# Greasy Patches and Lysines: Reading a Minibinder Interface

How does a small protein grip a surface that is greasy in one place and charged in the next? The target, an SRPBCC domain-containing protein from Betaproteobacteria (possibly one domain of it), poses that problem. Its site mixes aromatic rings and prolines with lysines and a few acids. A binder must cover the greasy parts without burying charge unpaired, and must place its own charges where they find partners. Every structure and outcome described here is computed; none has been measured in a laboratory.

Target sequence: MRKLLPLGLVSLLAFPAHAAEQGIELAVTVKAPVAEVWKAWTTSQGISSFFAPEALVEARPDGAFHIIIDPYAPSGLQGADDMKVLAVEQERMLSFTWNAPPHLPQARQQRTVVVLRFAPQGETTQLTLSHLGWGSGGEWPKARAYFEKAWPNVLKQLQTRFETGKPQDWTAWREQLKQWHASEAAKPKP

Starting binder, a minibinder of 63 residues: MSEREEEEKDELIEELEDLVFDDDDDDNGFAGKLNEKVLDLMRKLYKEFGISFSELIWLLIFF

Predicted complex (target, then binder):
Amino acid sequence: MRKLLPLGLVSLLAFPAHAAEQGIELAVTVKAPVAEVWKAWTTSQGISSFFAPEALVEARPDGAFHIIIDPYAPSGLQGADDMKVLAVEQERMLSFTWNAPPHLPQARQQRTVVVLRFAPQGETTQLTLSHLGWGSGGEWPKARAYFEKAWPNVLKQLQTRFETGKPQDWTAWREQLKQWHASEAAKPKP
Amino acid sequence: MSEREEEEKDELIEELEDLVFDDDDDDNGFAGKLNEKVLDLMRKLYKEFGISFSELIWLLIFF
């Protein structure tokens, strides 16, 4: 299969692919005071109220930032299993490492950085998410495409949690995961 | 993996993402996300490329 390259992409100053891999930038308004939005990101119970069924969060430099999406998966495949907090500015900024989904194993080997910024707006909070530190080429465009869909969904869940006042209930999700893993364990190997 | 096999894998992943991240589906409770079309694609990815459910579950959580 021939690569088709638009004429406008070829230049004498062609930059490496990494220069074309800009970070993801999102901004949302959360209908809650900054202290509450901060707590949602900086405590284990806070993360589990909107993001994932289980978490270990130690909001200090080099503290744990383990986001466990599938608690029944093997170690290393549960989510952001081994991420770390990088920097903390109380109620203003949280940064942590991140990784690509497991089906992108080359991109997953390199950690990236997420920076959250919190700005109070009366009784609401302006939350900005920056996902930075991308590689270039290979699986990296696929990782970007994935997170361009995934981060808006995470932020929507955060907004919903505060608009309804109800923490996410993971009971049905856990039952589906258990059932699915039991079904896959009974199948012959491919 | 050949370039053709990689393209086939990418197409199946994109199809799965489209099913999971469809903004027009207002029945998107977590319980409804493992519908038969999603499961069939995940089984195909497992059978043809060895990509397990555990490796694909990320696509389902962030929707």

The binder has three helices. In the starting model, helix 1 sends acids E6 and D10 toward the target's K142, and E17 and D18 toward its K149. Helix 2 runs near the target's W180 and K187. Helix 3 supplies much of the greasy contact, with W58 lying among the target's I69, P101, P102, Y146 and F147. Each round below tests one or more mutations against the incumbent, the best design so far.

## F53V with E55Q

What happens when two helix 3 residues change together, F53 to the smaller V and the acid E55 to its neutral relative Q?

The double mutant is predicted to bind more weakly, so the starting design remains the incumbent. Before the change, F53 rests against the target's W180 and H181, while E55 touches L77. Afterwards, the model gives neither new residue a placement reliable enough to read contacts from. Lost greasy surface at 53 or lost charge at 55 could each contribute, but this pairing cannot separate them.

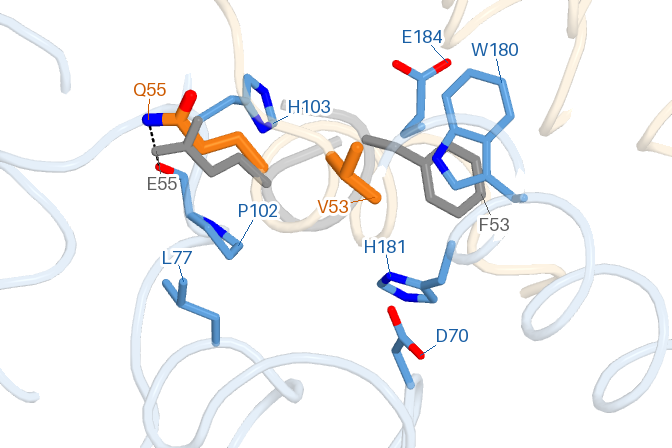
Close-up of F53V and E55Q, with the old side chains gray, the new ones orange, and target residues including L77, W180 and H181 blue. These views use one predicted model apiece and draw its polar contacts as dashes; the description keeps to bonds found in a majority of the models.

## F30M

Can M, flexible and unringed, stand in for the aromatic F30 in the loop before helix 2?

It is predicted to bind about as tightly as the incumbent, which stays in place. F30 touches the target's Q168, W170 and W173; M30 keeps both tryptophans and gives up only Q168. Nearby, L34 gains W173, while Y46 loses P190. Both side chains are large and hydrophobic, which may be why the exchange costs little.

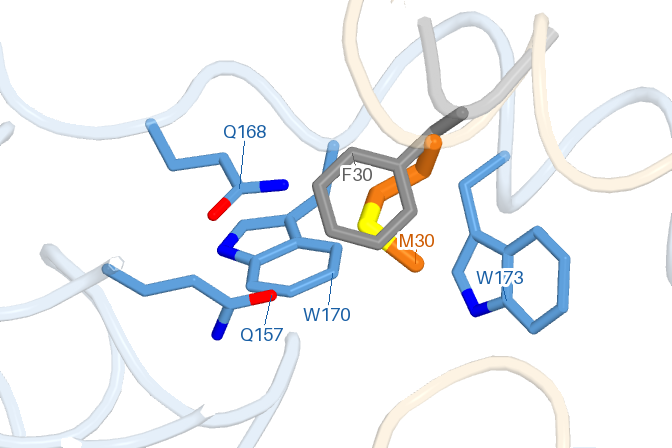
Close-up of F30M beside the target's Q157, Q168, W170 and W173.

## E7L

What if E7, a charged residue on helix 1, becomes the greasy L?

The prediction barely moves: this design is expected to bind about as well as the incumbent, which is kept. Neither E7 nor L7 holds a lasting contact with the target, so a small effect is unsurprising. Over on helix 2, R43 is no longer close to the target's like-charged K187, and Y46 loses P190, but these shifts bring no clear net change.

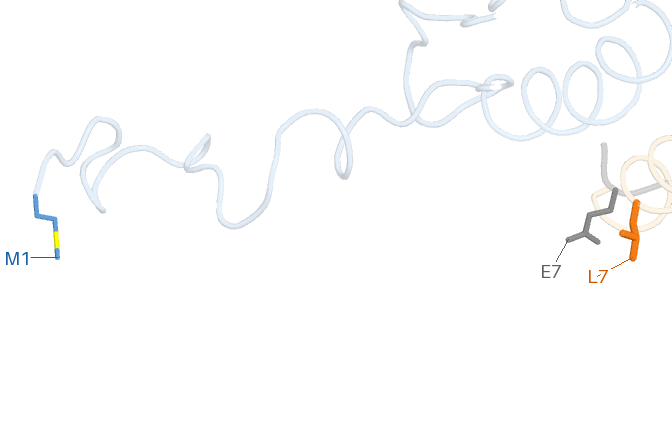
Close-up of E7L, with the target's M1 drawn.

## I57T

On helix 3, how does the design respond when the greasy I57 becomes T, which is smaller and carries a hydroxyl?

It is predicted to bind far more tightly, and I57T is carried forward in the new incumbent. I57 touches the target's D70, W173 and L177, whereas T57 keeps only D70. A reasonable inference is that a modest, polar side chain suits a place beside an acid better than a purely greasy one. Contacts also appear elsewhere: M42 reaches W180, Y46 reaches E184, and W58 adds W98.

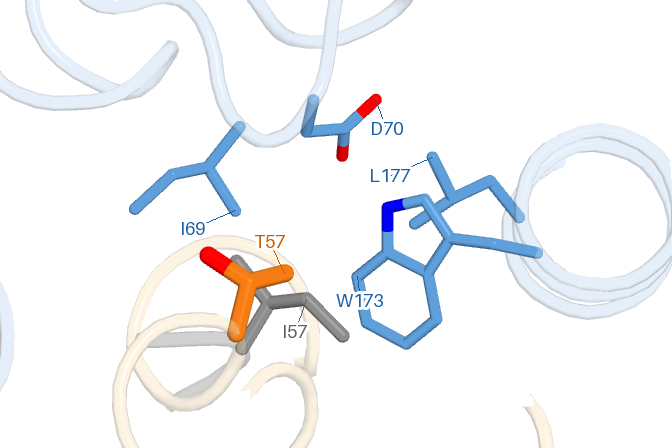
Close-up of I57T beside the target's I69, D70, W173 and L177.

## F62T

Near the end of helix 3, can the small, polar T replace the large aromatic F62?

The mutant is predicted to bind far more weakly, and the incumbent stands. F62 lies against the target's F51, I69 and V154, a thoroughly greasy group. With T62, the model finds no dependable placement for the residue. The likely reason is that T offers too little hydrophobic surface for these neighbors.

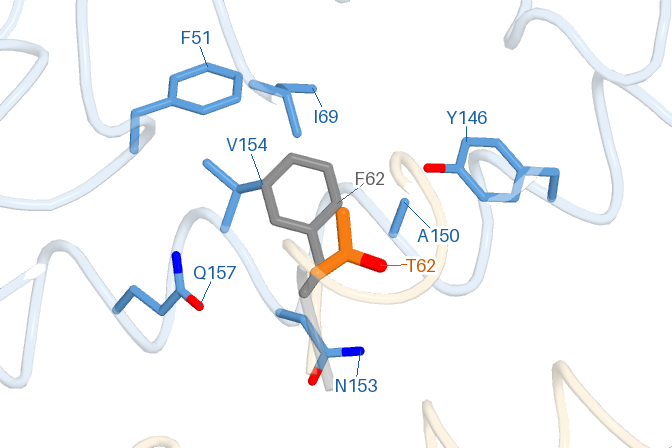
Close-up of F62T with target residues including F51, I69, Y146 and V154.

## I13T

Helix 1 has a greasy residue of its own, I13. What follows if it becomes T?

The design is predicted to bind far more weakly, so the incumbent is unchanged. I13 rests on the target's H103, and T13 has no trustworthy position there. T is both smaller and more polar than I, and the loss of hydrophobic surface probably matters.

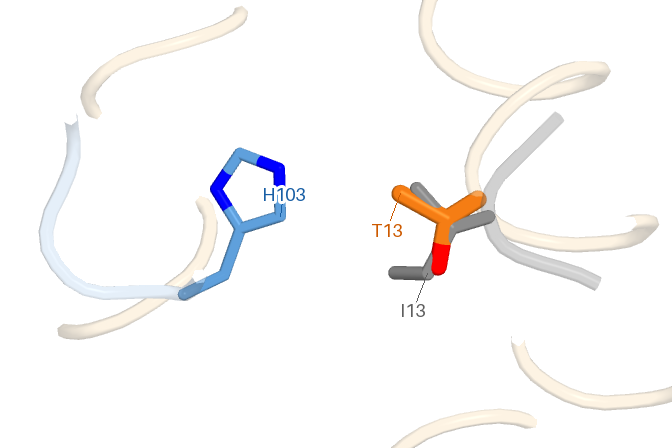
Close-up of I13T beside the target's H103.

## Y46W

Y46 sits on helix 2, near the target's chain end. Does the larger ring of W serve as well?

By prediction, it binds about as tightly as the incumbent, which is retained. Y46 touches the target's E184, K187 and K189, and its side chain hydrogen-bonds to the backbone of both lysines. W46 still touches E184 and K189 but loses those hydrogen bonds, and S54 loses L77. Perhaps the broad aromatic surface that remains offsets what is given up.

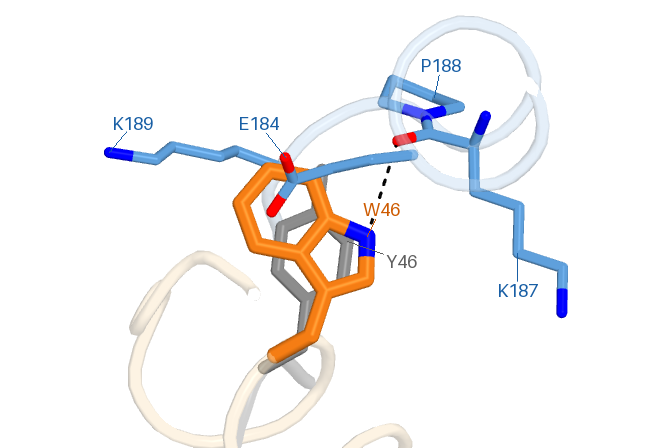
Close-up of Y46W with the target's E184, K187, P188 and K189.

## F53Y

What does a single added hydroxyl do at position 53 on helix 3, where F becomes Y?

The answer is a design predicted to bind far more weakly; the incumbent holds. F53 touches the target's L177, W180 and H181, and its backbone hydrogen-bonds to E184. Y53 keeps only W180. The backbone links from G50 to K189 and from E55 to H103 vanish too, though F21 gains Y146. The added polar group may fit poorly against this largely greasy surface.

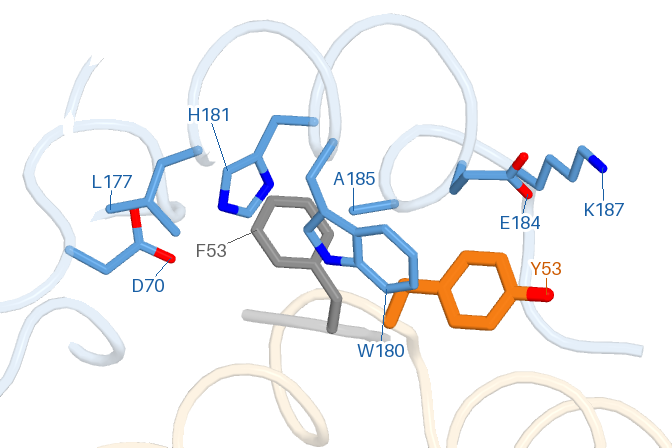
Close-up of F53Y with target residues including L177, W180, H181 and E184.

## I13Y

Back on helix 1, what if I13 grows into the bulky, aromatic Y?

This version is predicted to bind more weakly, and the incumbent remains. Yet Y13 still rests on the target's H103, and K47 even gains P190, so the contacts alone do not explain the loss. It may be that the compact, greasy I suits this spot better than either the smaller, polar T or the bulkier Y.

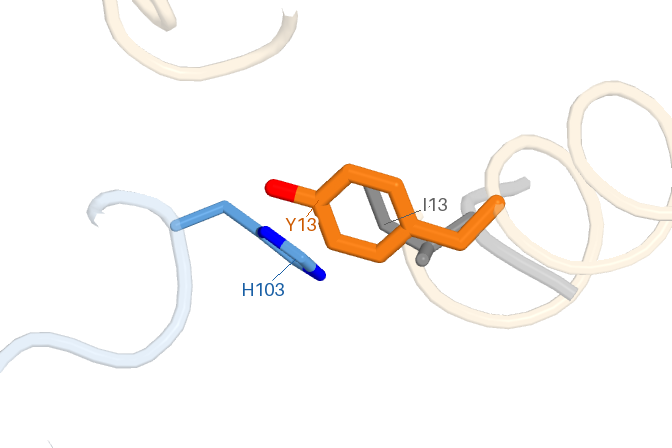
Close-up of I13Y beside the target's H103.

## E55D

Does it matter if E55 on helix 3 keeps its negative charge but becomes the shorter D?

It matters a great deal: the mutant is predicted to bind far more weakly, and the incumbent is kept. E55 touches the target's L77 and P102, and its backbone pairs with that of H103. The model gives D55 no reliable placement. Since the charge is unchanged, the shorter reach of D is a plausible cause.

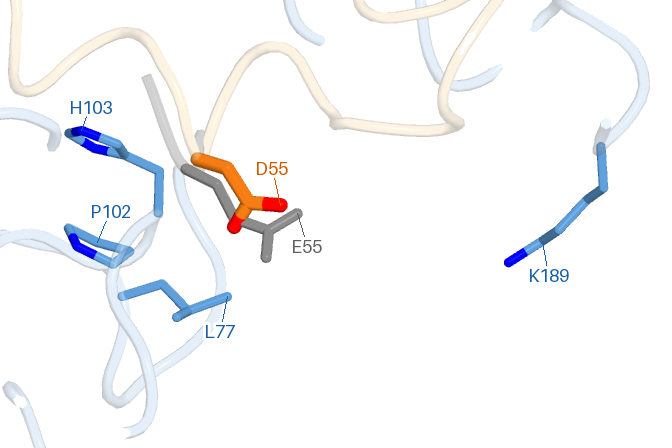
Close-up of E55D with the target's L77, P102, H103 and K189.

## F53M

Would M, flexible but still hydrophobic, be a fair replacement for F53?

This mutant is predicted to bind far more weakly, leaving the incumbent as it was. F53 contacts the target's L177, W180 and H181, with its backbone bonded to E184; M53 gets no dependable placement. M lacks an aromatic ring, but it is large and greasy, so the lost contacts describe the failure without fully explaining it.

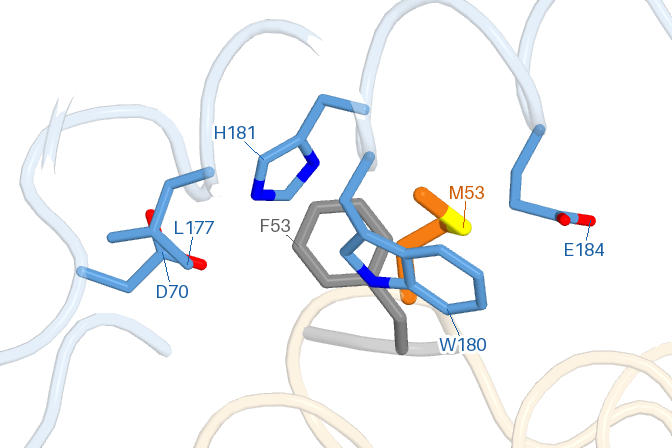
Close-up of F53M with target residues including L177, W180, H181 and E184.

## L59I

L59 on helix 3 becomes I, an isomer with its branch closer to the backbone. Can so small a mutation register?

It does: the design is predicted to bind more tightly, and L59I joins I57T in the new incumbent. L59 touches the target's H103 and Y146, while I59 keeps only H103. Y46 trades K189 for P190, and G50 loses its backbone hydrogen bond to K189. This tally does not account for the gain; a better fit of the branched shape is possible but unproven.

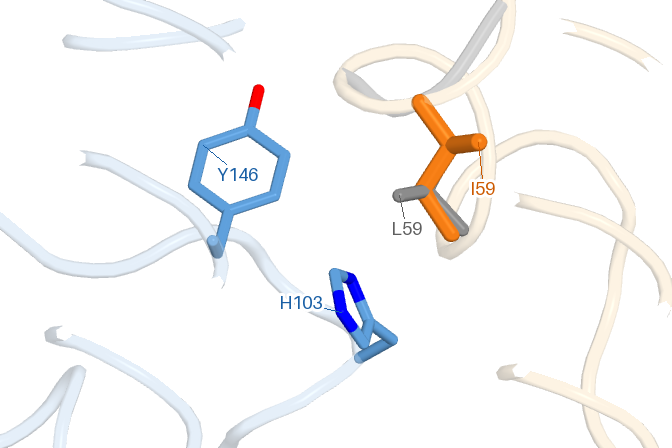
Close-up of L59I beside the target's H103 and Y146.

## I61L

What of the reverse exchange, I to L, at position 61 on helix 3?

It is predicted to bind about as tightly as the incumbent, which stays. Both I61 and L61 touch the target's I69, W170 and W173. Equal size and similar greasiness probably make them interchangeable here. Around helix 2, Y46 regains K189 but loses P190, with no evident net benefit.

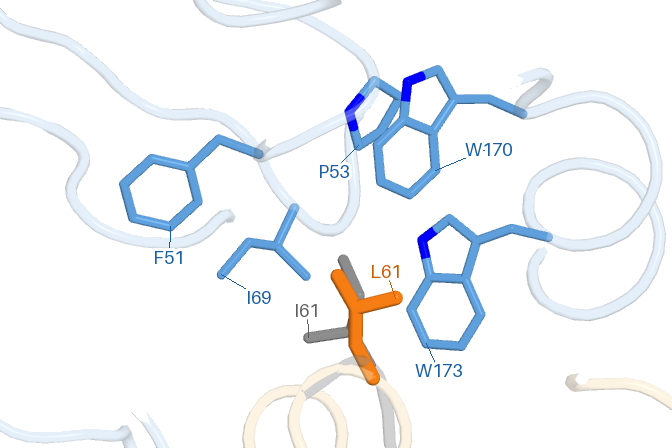
Close-up of I61L with target residues including I69, W170 and W173.

## I61T

And if I61 becomes T instead?

Now the design is predicted to bind far more weakly, and the incumbent is unchanged. I61 touches the target's I69, W170 and W173; T61 keeps only I69. New contacts from T57 to D70 and from F62 to A150 do not make up for it. The smaller, more polar T presumably covers the two tryptophans poorly.

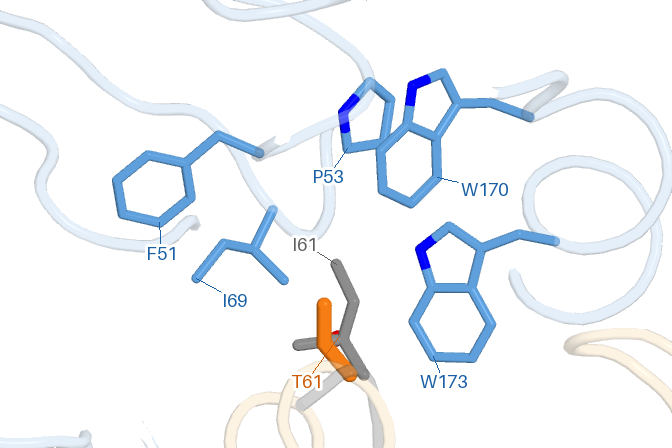
Close-up of I61T with target residues including I69, W170 and W173.

## R43D with F53V

What if the basic R43 on helix 2 becomes the acid D, while F53 on helix 3 becomes V?

Together they are predicted to bind more tightly, and both mutations enter the incumbent. R43 sits near the target's like-charged K187; D43 forms a salt bridge with it. V53 keeps the contacts of F53 with W180, H181 and E184, including the backbone hydrogen bond to E184. Replacing repulsion with attraction is a likely contributor, but no round tests either mutation alone, so the credit stays shared.

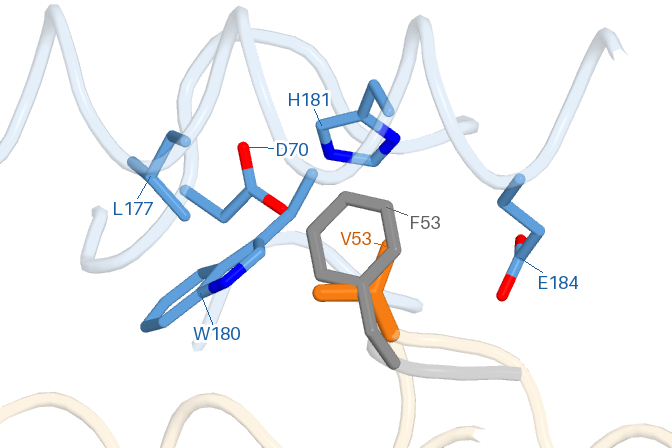
Close-up of F53V with target residues including W180, H181 and E184.

## The final design

The last incumbent is the best design overall. It carries I57T, L59I, R43D and F53V, and is predicted to bind far more tightly than the starting binder.

Final binder sequence: MSEREEEEKDELIEELEDLVFDDDDDDNGFAGKLNEKVLDLMDKLYKEFGISVSELTWILIFF

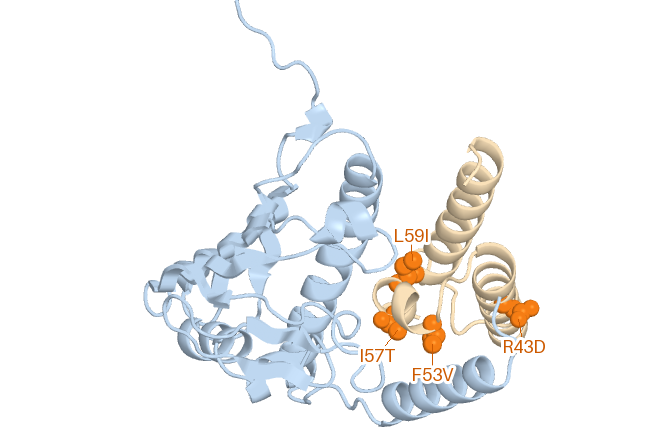
The whole final complex, with the target pale blue, the binder pale orange, and side chains that differ from the start shown as orange spheres.

## What this target wants from a binder

The predictions favor a greasy helix 3 facing the target's hydrophobic surface. Position 62 wants a large hydrophobic side chain, as F provides, and position 61 accepts I or L; T is heavily penalized at both. W58, never varied, makes the broadest set of contacts in the final model. Position 59 favors I over L, for reasons the contacts leave open.

Greasiness is not welcome everywhere. Beside the target's D70, position 57 favors T over I. Position 13, against H103, favors I over both T and Y.

Position 55 favors E: shortening it to D is costly, while the evidence against Q comes only from a paired mutation. Position 53 is subtler. Y and M do badly in place of F, and V appears once in a weaker pair and once in a stronger one, so its own effect is unsettled.

Charge should answer charge. Acids at 6, 10 and 18 pair with the target's K142 and K149 in the final model, though no round tests them. D43 pairs with K187, a sensible choice whose separate value is unknown. Basic residues facing these lysines are best avoided. Positions 30 and 46 tolerate the large side chains tried, and position 7, away from the interface, matters little in the one mutation tested.